Nanobody variants against KtrA

The target is the putative potassium uptake protein KtrA from Mycoplasmopsis: MKLIKKNNSQSNAICVIGAGRFGSAVITQLIEIGKEVVAVDKSADNLKQFKDEIDEVVILDAADIKALKAINIQRFETVVVAVANIDNIEIVSALLELKVANIIARASTKRHARVLRQMGANIIVNPEQESGTRTAVIAANENFALYSEFLHELVDDFVIGFSDVKNSTIFDKPIKDLNFPAMGVTVVLVRRNGQTYQITGDFVLKENDQVSIVGKIPSVNSVFQWLNSVN

The starting nanobody, numbered sequentially along its chain, is: EVQLLESGGGEVQPGGSLRLSCAASGFTFKYNLMHWYRQAPGKQREWVSTIFAEGATQYAESVKGRFTISRDNAKNTLYLQMSSLRAEDTAVYYCARGGVGRNGRNVWGQGTLVTVKP

Predicted structure:
Amino acid sequence: MKLIKKNNSQSNAICVIGAGRFGSAVITQLIEIGKEVVAVDKSADNLKQFKDEIDEVVILDAADIKALKAINIQRFETVVVAVANIDNIEIVSALLELKVANIIARASTKRHARVLRQMGANIIVNPEQESGTRTAVIAANENFALYSEFLHELVDDFVIGFSDVKNSTIFDKPIKDLNFPAMGVTVVLVRRNGQTYQITGDFVLKENDQVSIVGKIPSVNSVFQWLNSVN
Amino acid sequence: EVQLLESGGGEVQPGGSLRLSCAASGFTFKYNLMHWYRQAPGKQREWVSTIFAEGATQYAESVKGRFTISRDNAKNTLYLQMSSLRAEDTAVYYCARGGVGRNGRNVWGQGTLVTVKP
Repeated sequence: MKLIKKNNSQSNAICVIGAGRFGSAVITQLIEIGKEVVAVDKSADNLKQFKDEIDEVVILDAADIKALKAINIQRFETVVVAVANIDNIEIVSALLELKVANIIARASTKRHARVLRQMGANIIVNPEQESGTRTAVIAANENFALYSEFLHELVDDFVIGFSDVKNSTIFDKPIKDLNFPAMGVTVVLVRRNGQTYQITGDFVLKENDQVSIVGKIPSVNSVFQWLNSVN
Repeated sequence: EVQLLESGGGEVQPGGSLRLSCAASGFTFKYNLMHWYRQAPGKQREWVSTIFAEGATQYAESVKGRFTISRDNAKNTLYLQMSSLRAEDTAVYYCARGGVGRNGRNVWGQGTLVTVKP
């Protein structure tokens, strides 16, 4: 007679509810990260591109708590609610009632985000506002072509970005001698030859290092100009 | 189009002072690194000073303590206050906006002549 161990079973998959434009981008990136994914949508058409790429696609109305119960939605430690607008309030409410551990919910407005937060969603994303903010920063900065792939908003007006070290006056100097804090930025990481280094003041910069820096947009932009400068 | 127009050059006695200005247009001045360079006759253009968007400054050793770079973001204007001028400071002084993008090159003004006479 075998002893059967009781376990706290949870799926290692991430459930994504809504495979519209945003939801599809989330699913695609989760696949690229190497996560198992279960995609849920009302429309078979939205799911068909993922049918052979992910573990499971499920056609259901996620606003229907009985349907969520039927698929045992709480087996997922994390559920992403990628459905746009106010209609996702019913979905988030059902997930909370079913005691899903981590709910990442899409909001379309600040008011929508406040409602979802007050309901108890763990993490709220507002892709239109976040993308709009990033796009505005790019558009307002005449240097936008270089920074579009590397510039990410953090909190308040702070951003993080990467830049190549091309300025020969910087080569072979330790970071502490370059006084980045006086320029309004903090150096976080250096990438060199496919390796990423957590840095200290003693770390010596070399030609073609990729330096990640944090600061406000004017500071980050001017430091990037300095790092990339060639005479 | 980016335009940089220097002014304030002229003749001065050793130990004298001048203030150079650079009027900038065609870009978002407050986001950009600005430089002063100079070129003496028969020599390569040399770096003098840099000012960052937040006001941090850097100076060549030959001018440190004598020259002060500053900027007025509301007026889109870069300045170089020069004092204790020496004969070796005689050059055409250039305002530059820092290069933009990967391997970006500086954008230069037309220059203003500073002559320090004996």

All structures here are predicted, and every binding outcome is computed from them rather than measured.

What does F52S+A56V+G98K+R102H do to the nanobody? Its Phe52 lies against target Met183, Ser222, Val223 and Trp226. Ala56 touches target Met183, the Gly98 backbone hydrogen-bonds to target Gln225, and Arg102 forms a salt bridge with target Asp164. Predicted binding is greatly reduced, and no reliable complex emerges. Serine probably cannot cover the hydrophobic patch under Phe52, though any of the substitutions could contribute.

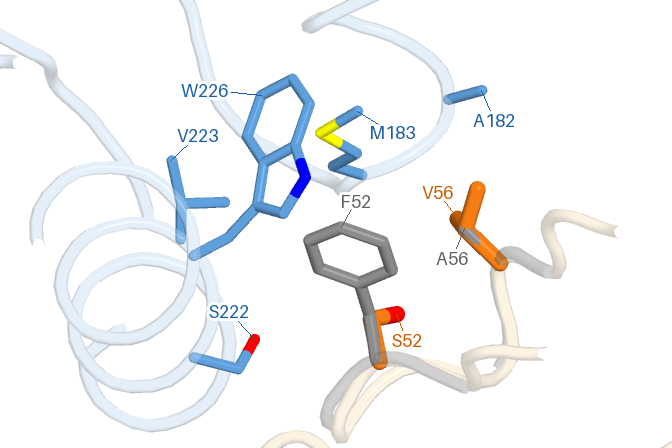
F52S+A56V near target Met183 and Trp226, with old side chains gray, new ones orange and target residues blue. Dashes in these pictures mark polar contacts in a single prediction; a bond that most other predictions lack is treated as absent in the text.

How does V100T+N103G fare? In CDR3, Val100 rests on target Asn143, while Asn103 grazes target Lys166, Asn228 and Val230. Predicted binding is essentially unchanged, so the starting design stays. Threonine, similar to valine in shape, keeps the Asn143 contact. The Gly103 backbone gains a hydrogen bond to target Asn228, perhaps offset by the one lost between binder Thr28 and target Glu142.

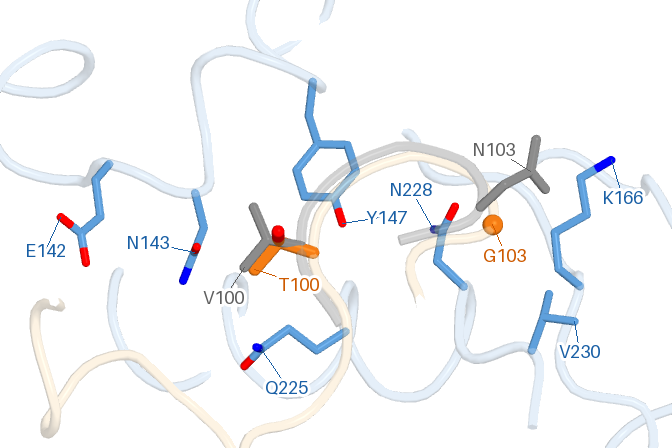
V100T+N103G near target Asn143 and Asn228.

What follows from F52S+A53Y+G98A+G99R? Beside Phe52 on its hydrophobic patch, Ala53 touches target Pro218 and bonds through its backbone to target Ser222. Gly98 bonds to target Gln225, which Gly99 brushes. Computed binding goes down sharply, with no dependable placement. Losing the Phe52 ring is again a suspect, as is crowding where small residues lay close to the target.

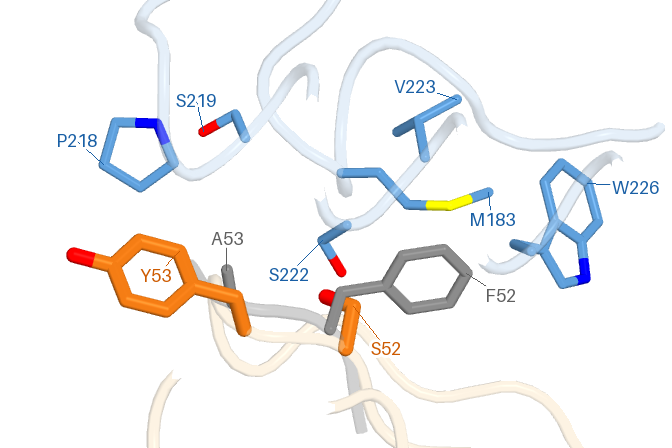
F52S+A53Y near target Pro218, Ser222 and Trp226.

What about F29V+A56F+Q58F+N103G? Binder Ala56 and Gln58 lean on target Met183 and Trp226 respectively, while Phe29 has no stable contact and Asn103 only faint ones. This variant is far less likely to bind, by the model, and its position is uncertain. The new CDR2 rings may be too bulky, or losing Phe29 may unsettle CDR1.

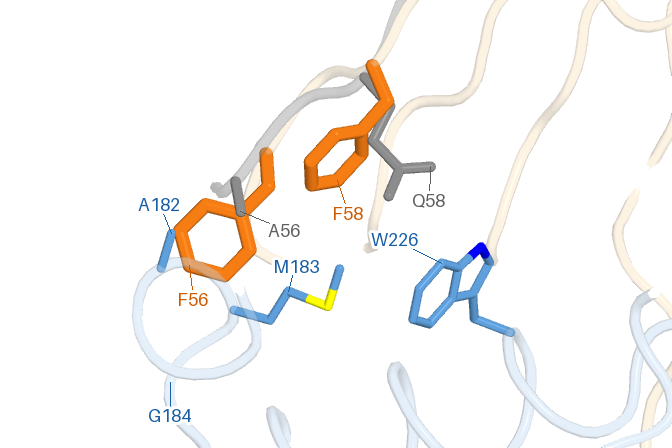
A56F+Q58F near target Met183 and Trp226.

Does G99R+N106Q make a difference? Both positions are peripheral, with Gly99 just reaching target Gln225, and Asn106 skimming target Ser229 and Asn231. Predicted binding is improved, and this becomes the best design so far. Arg99 only brushes target Gln225 and Asn228, and Gln106 has no lasting partner, so the contacts do not explain the gain.

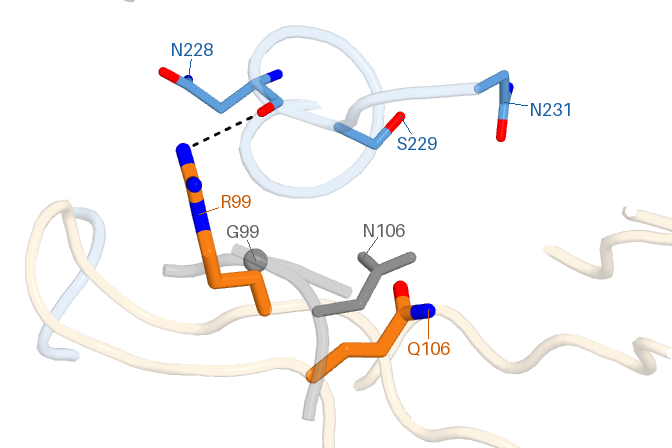
G99R+N106Q near target Asn228, Ser229 and Asn231.

What happens when Y31S+L33H+A56L+R102V is added? Tyr31 covers target Ile217 and Pro218 and bonds through its backbone to target Asn221. Leu33 nestles against target Ser222, Gln225 and Trp226, Ala56 meets target Met183, and Arg102 pairs with target Asp164. Computed binding goes down steeply, leaving no trustworthy complex. Polar replacements for Tyr31 and Leu33 plausibly weaken nonpolar packing along the target helix.

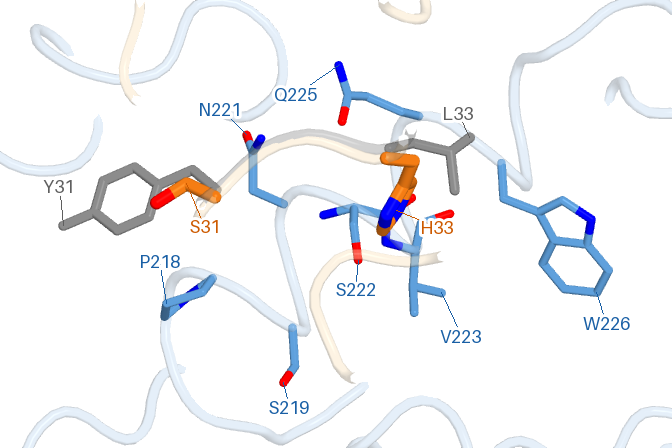
Y31S+L33H laid onto the earlier pose, near target Pro218, Gln225 and Trp226.

How does the design respond to F52M+Q58W+G101Y+R102Q? Phe52 and Gln58 both touch target Trp226, with Gln58 also hydrogen-bonding to it. Gly101 grazes target Asn143 and Leu146, and Arg102 holds its salt bridge. Predicted binding is much reduced, and the nanobody has no convincing placement. Flexible methionine may substitute poorly for a flat ring, but the added bulk and lost charge elsewhere could matter as much.

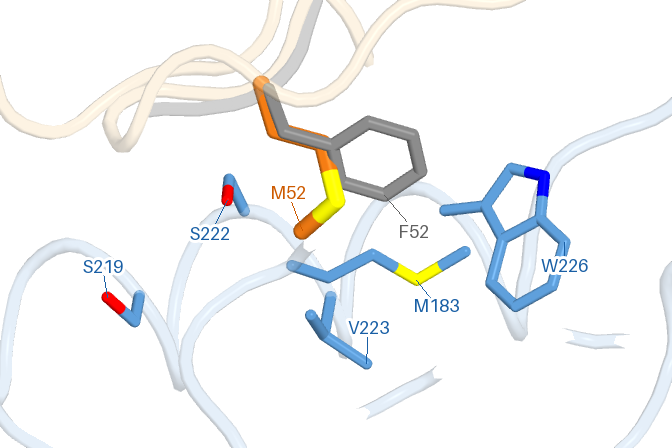
F52M laid onto the earlier pose, near target Met183, Val223 and Trp226.

What is the effect of K30S+A56G+R99G+V100T? Lys30 lightly touches target Pro218, as Arg99 does target Gln225 and Asn228. Ala56 sits against target Met183, and Val100 against target Asn143. Computed binding goes up, making this the best design so far. The restored Gly99 bonds through its backbone to target Gln225, while Ser30, Gly56 and Thr100 only skim target Pro218, Ala182 and Gln225 respectively. Less bulk may let the loops settle closer, though no single substitution can take the credit.

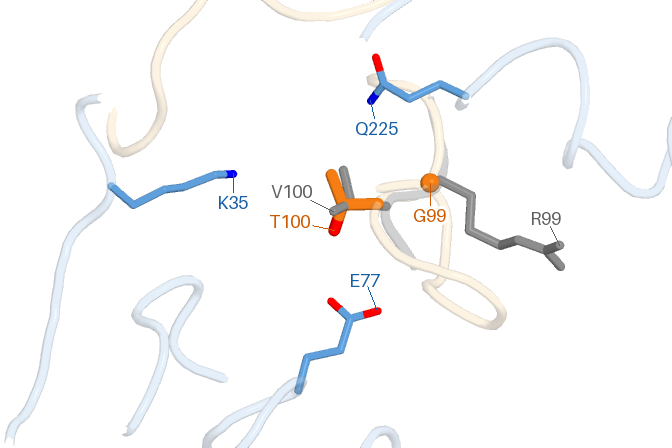
R99G+V100T near target Gln225, with the old binder laid onto the new pose.

Where does G26R+F27K+Y31L+G99Q lead? Gly26 and Phe27 have no regular target partners, Tyr31 covers target Ile217 and Pro218, and Gly99 bonds to target Gln225. Predicted binding is reduced. The nanobody shifts, and Leu31 keeps the Pro218 contact and the backbone bond to target Asn221 but misses Ile217. Gln99 bonds to the backbone of target Val230 instead. Binder Glu54 and Gln58 also lose their packing against target Gly184 and Trp226, and these losses may outweigh a new backbone bond between binder Gly56 and target Ala182.

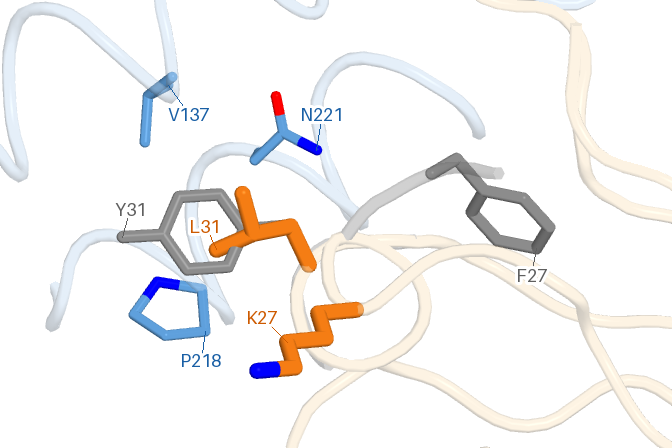
F27K+Y31L near target Val137, Pro218 and Asn221, with the old binder laid onto the new pose.

What comes of N32L+T100G? Asn32 hydrogen-bonds to target Gln225, which Thr100 only brushes. By the model, this variant is much less likely to bind, and no clear arrangement is found. Leucine's side chain cannot form hydrogen bonds, which is a plausible cause, although glycine could also loosen CDR3.

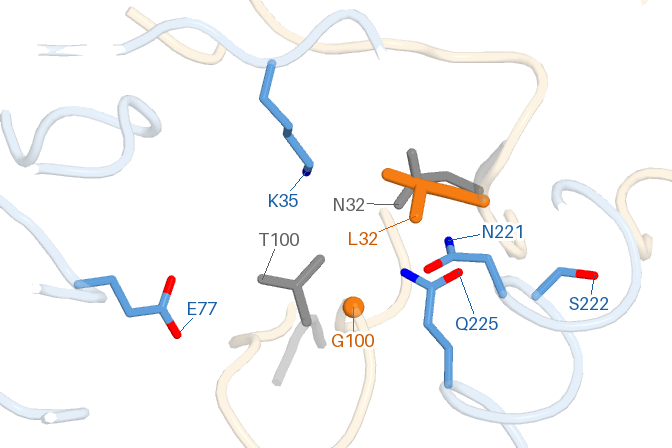
N32L+T100G laid onto the earlier pose, near target Asn221 and Gln225.

Does T28R+R105H matter? Neither Thr28 nor Arg105 consistently touches the target in the best design so far. Predicted binding is about unchanged, and the pair is not kept. The nanobody shifts, but neither new residue finds a partner, suggesting that these positions lie outside the working interface.

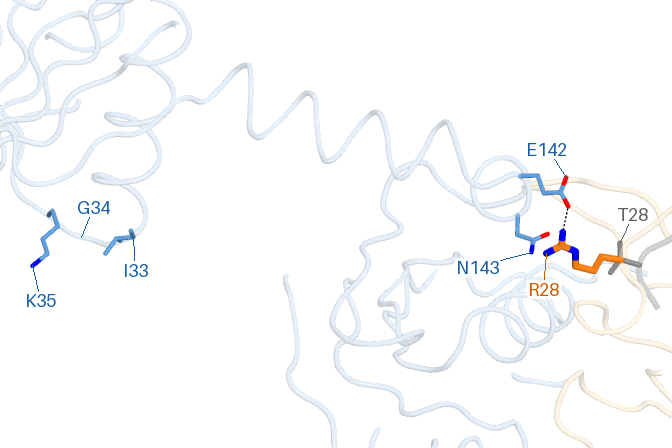
T28R with target Lys35, Glu142 and Asn143.

How does T28Y+L33Q+E54Y+N103Y compare? Leu33 lies against target Ser222, Gln225 and Trp226, while Glu54 touches target Gly184 and hydrogen-bonds to target Ser219. Thr28 and Asn103 lack stable contacts. Computed binding goes down a long way, without a credible complex. Polar glutamine in Leu33's central place is a likely culprit, though the tyrosines may also interfere.

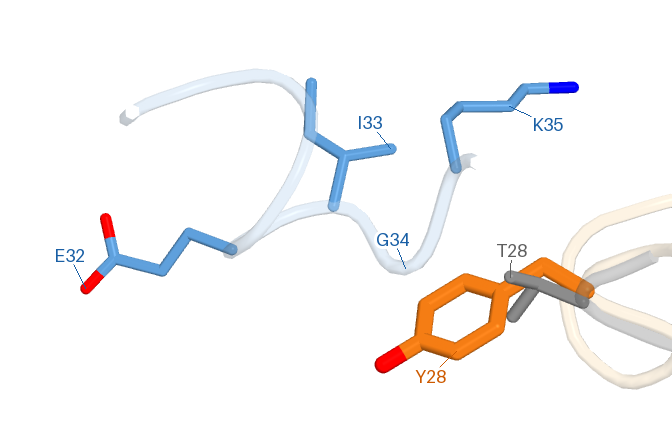
T28Y laid onto the earlier pose, near target Glu32, Ile33 and Lys35.

What does F29V+E54A bring? Phe29 has no steady partner, whereas Glu54 meets target Gly184 and Ser219. Predicted binding is roughly unchanged, so neither substitution is carried forward. In a shifted pose, Ala54 rests on target Met183, Gly56 bonds to the backbone of target Ala182, and Asn32 packs against target Gln225. These gains may be cancelled by the loss of Gln58's packing on target Trp226 and Gly99's bond to target Gln225.

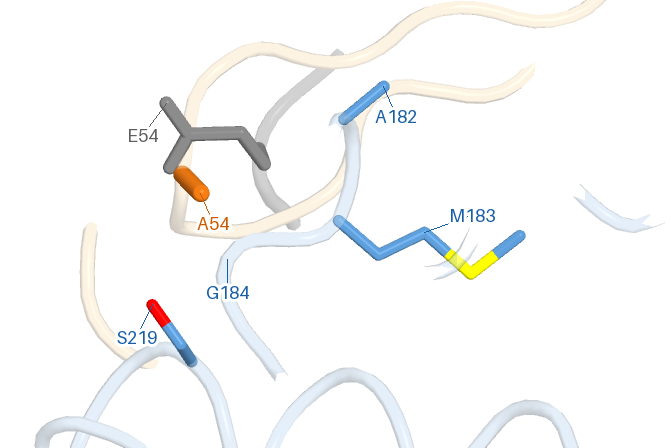
E54A near target Met183, Gly184 and Ser219.

And Y31N+N32Y? Tyr31 covers target Ile217 and Pro218, and Asn32 bonds to target Gln225. Swapping them leaves predicted binding greatly reduced and the complex unresolved. The order probably matters because it matches the ring to a nonpolar surface and the small amide to a polar partner.

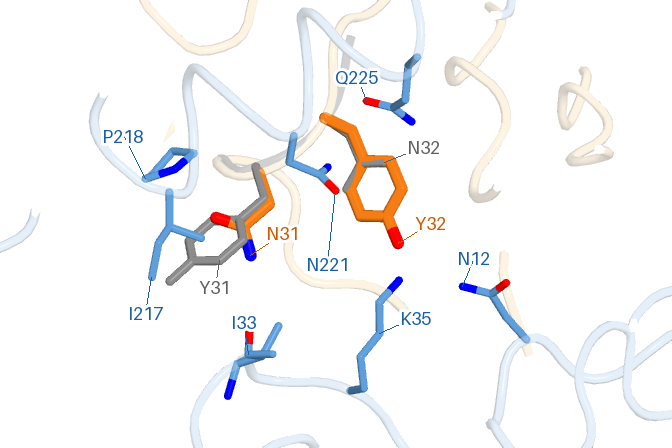
Y31N+N32Y laid onto the earlier pose, near target Ile217, Pro218 and Gln225.

What happens with Q58Y+R97N? Gln58 both touches and hydrogen-bonds to target Trp226, while Arg97 has no persistent target contact. The model finds this variant far less likely to bind and cannot place it reliably. Tyrosine may fit poorly where glutamine's slimmer side chain sat, or Arg97 may be needed to shape CDR3.

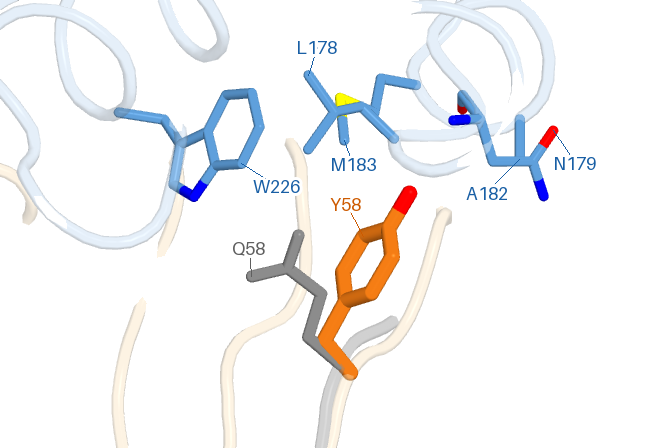
Q58Y laid onto the earlier pose, near target Met183 and Trp226.

How does E54A+Q106N turn out? Glu54 contacts target Gly184 and Ser219, and Gln106 has no regular partner. Predicted binding is improved, and both substitutions are kept. As the pose shifts, Ala54 settles on target Met183, Gly56 forms a backbone bond with target Ala182, and Asn106 grazes target Asn231, while Gly99 loses its bond to target Gln225. Alanine's methyl group plausibly suits methionine. Yet E54A brings no gain alongside F29V, so keeping Phe29, restoring Asn106 or preserving Gln58's packing may also count.

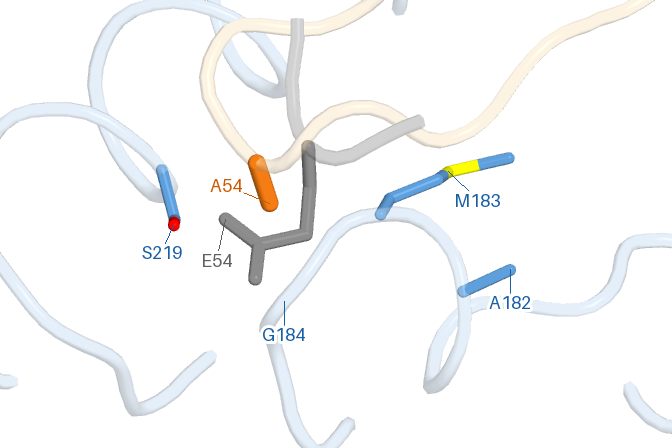
E54A near target Ala182, Met183 and Ser219.

The best design overall differs from the start by K30S+E54A+A56G+V100T, with greatly improved predicted binding and a confidently modelled interface: EVQLLESGGGEVQPGGSLRLSCAASGFTFSYNLMHWYRQAPGKQREWVSTIFAAGGTQYAESVKGRFTISRDNAKNTLYLQMSSLRAEDTAVYYCARGGTGRNGRNVWGQGTLVTVKP

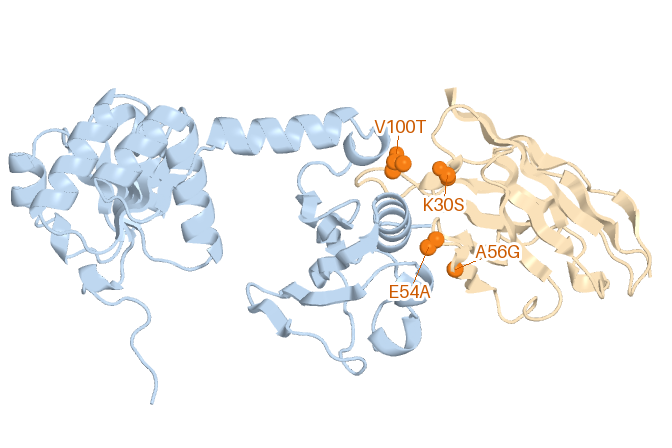
The final complex, with the target pale blue, the binder pale orange and side chains that differ from the start as orange spheres.

The predictions favor a binder whose CDR1 and CDR2 grip the target's helical stretch from Ile217 to Trp226 and the neighbouring Met183. They favor an aromatic Tyr31 over target Ile217 and Pro218, hydrophobic Leu33 and Phe52 around target Ser222 and Trp226, and the amides Asn32 and Gln58 for hydrogen bonds to target Gln225 and Trp226 respectively. Small binder residues complete the fit: Ala54 touches target Met183, while Ala53, Gly56 and Gly98 offer their backbones to target Ser222, Ala182 and Gln225.

The predictions disfavor variants with polar residues at binder positions 31, 33 or 52 in place of those nonpolar surfaces, without Asn32, with an aromatic ring at 58, or with larger side chains at 53 or 98. Because these substitutions always come with others, each warning is an inference from the pattern.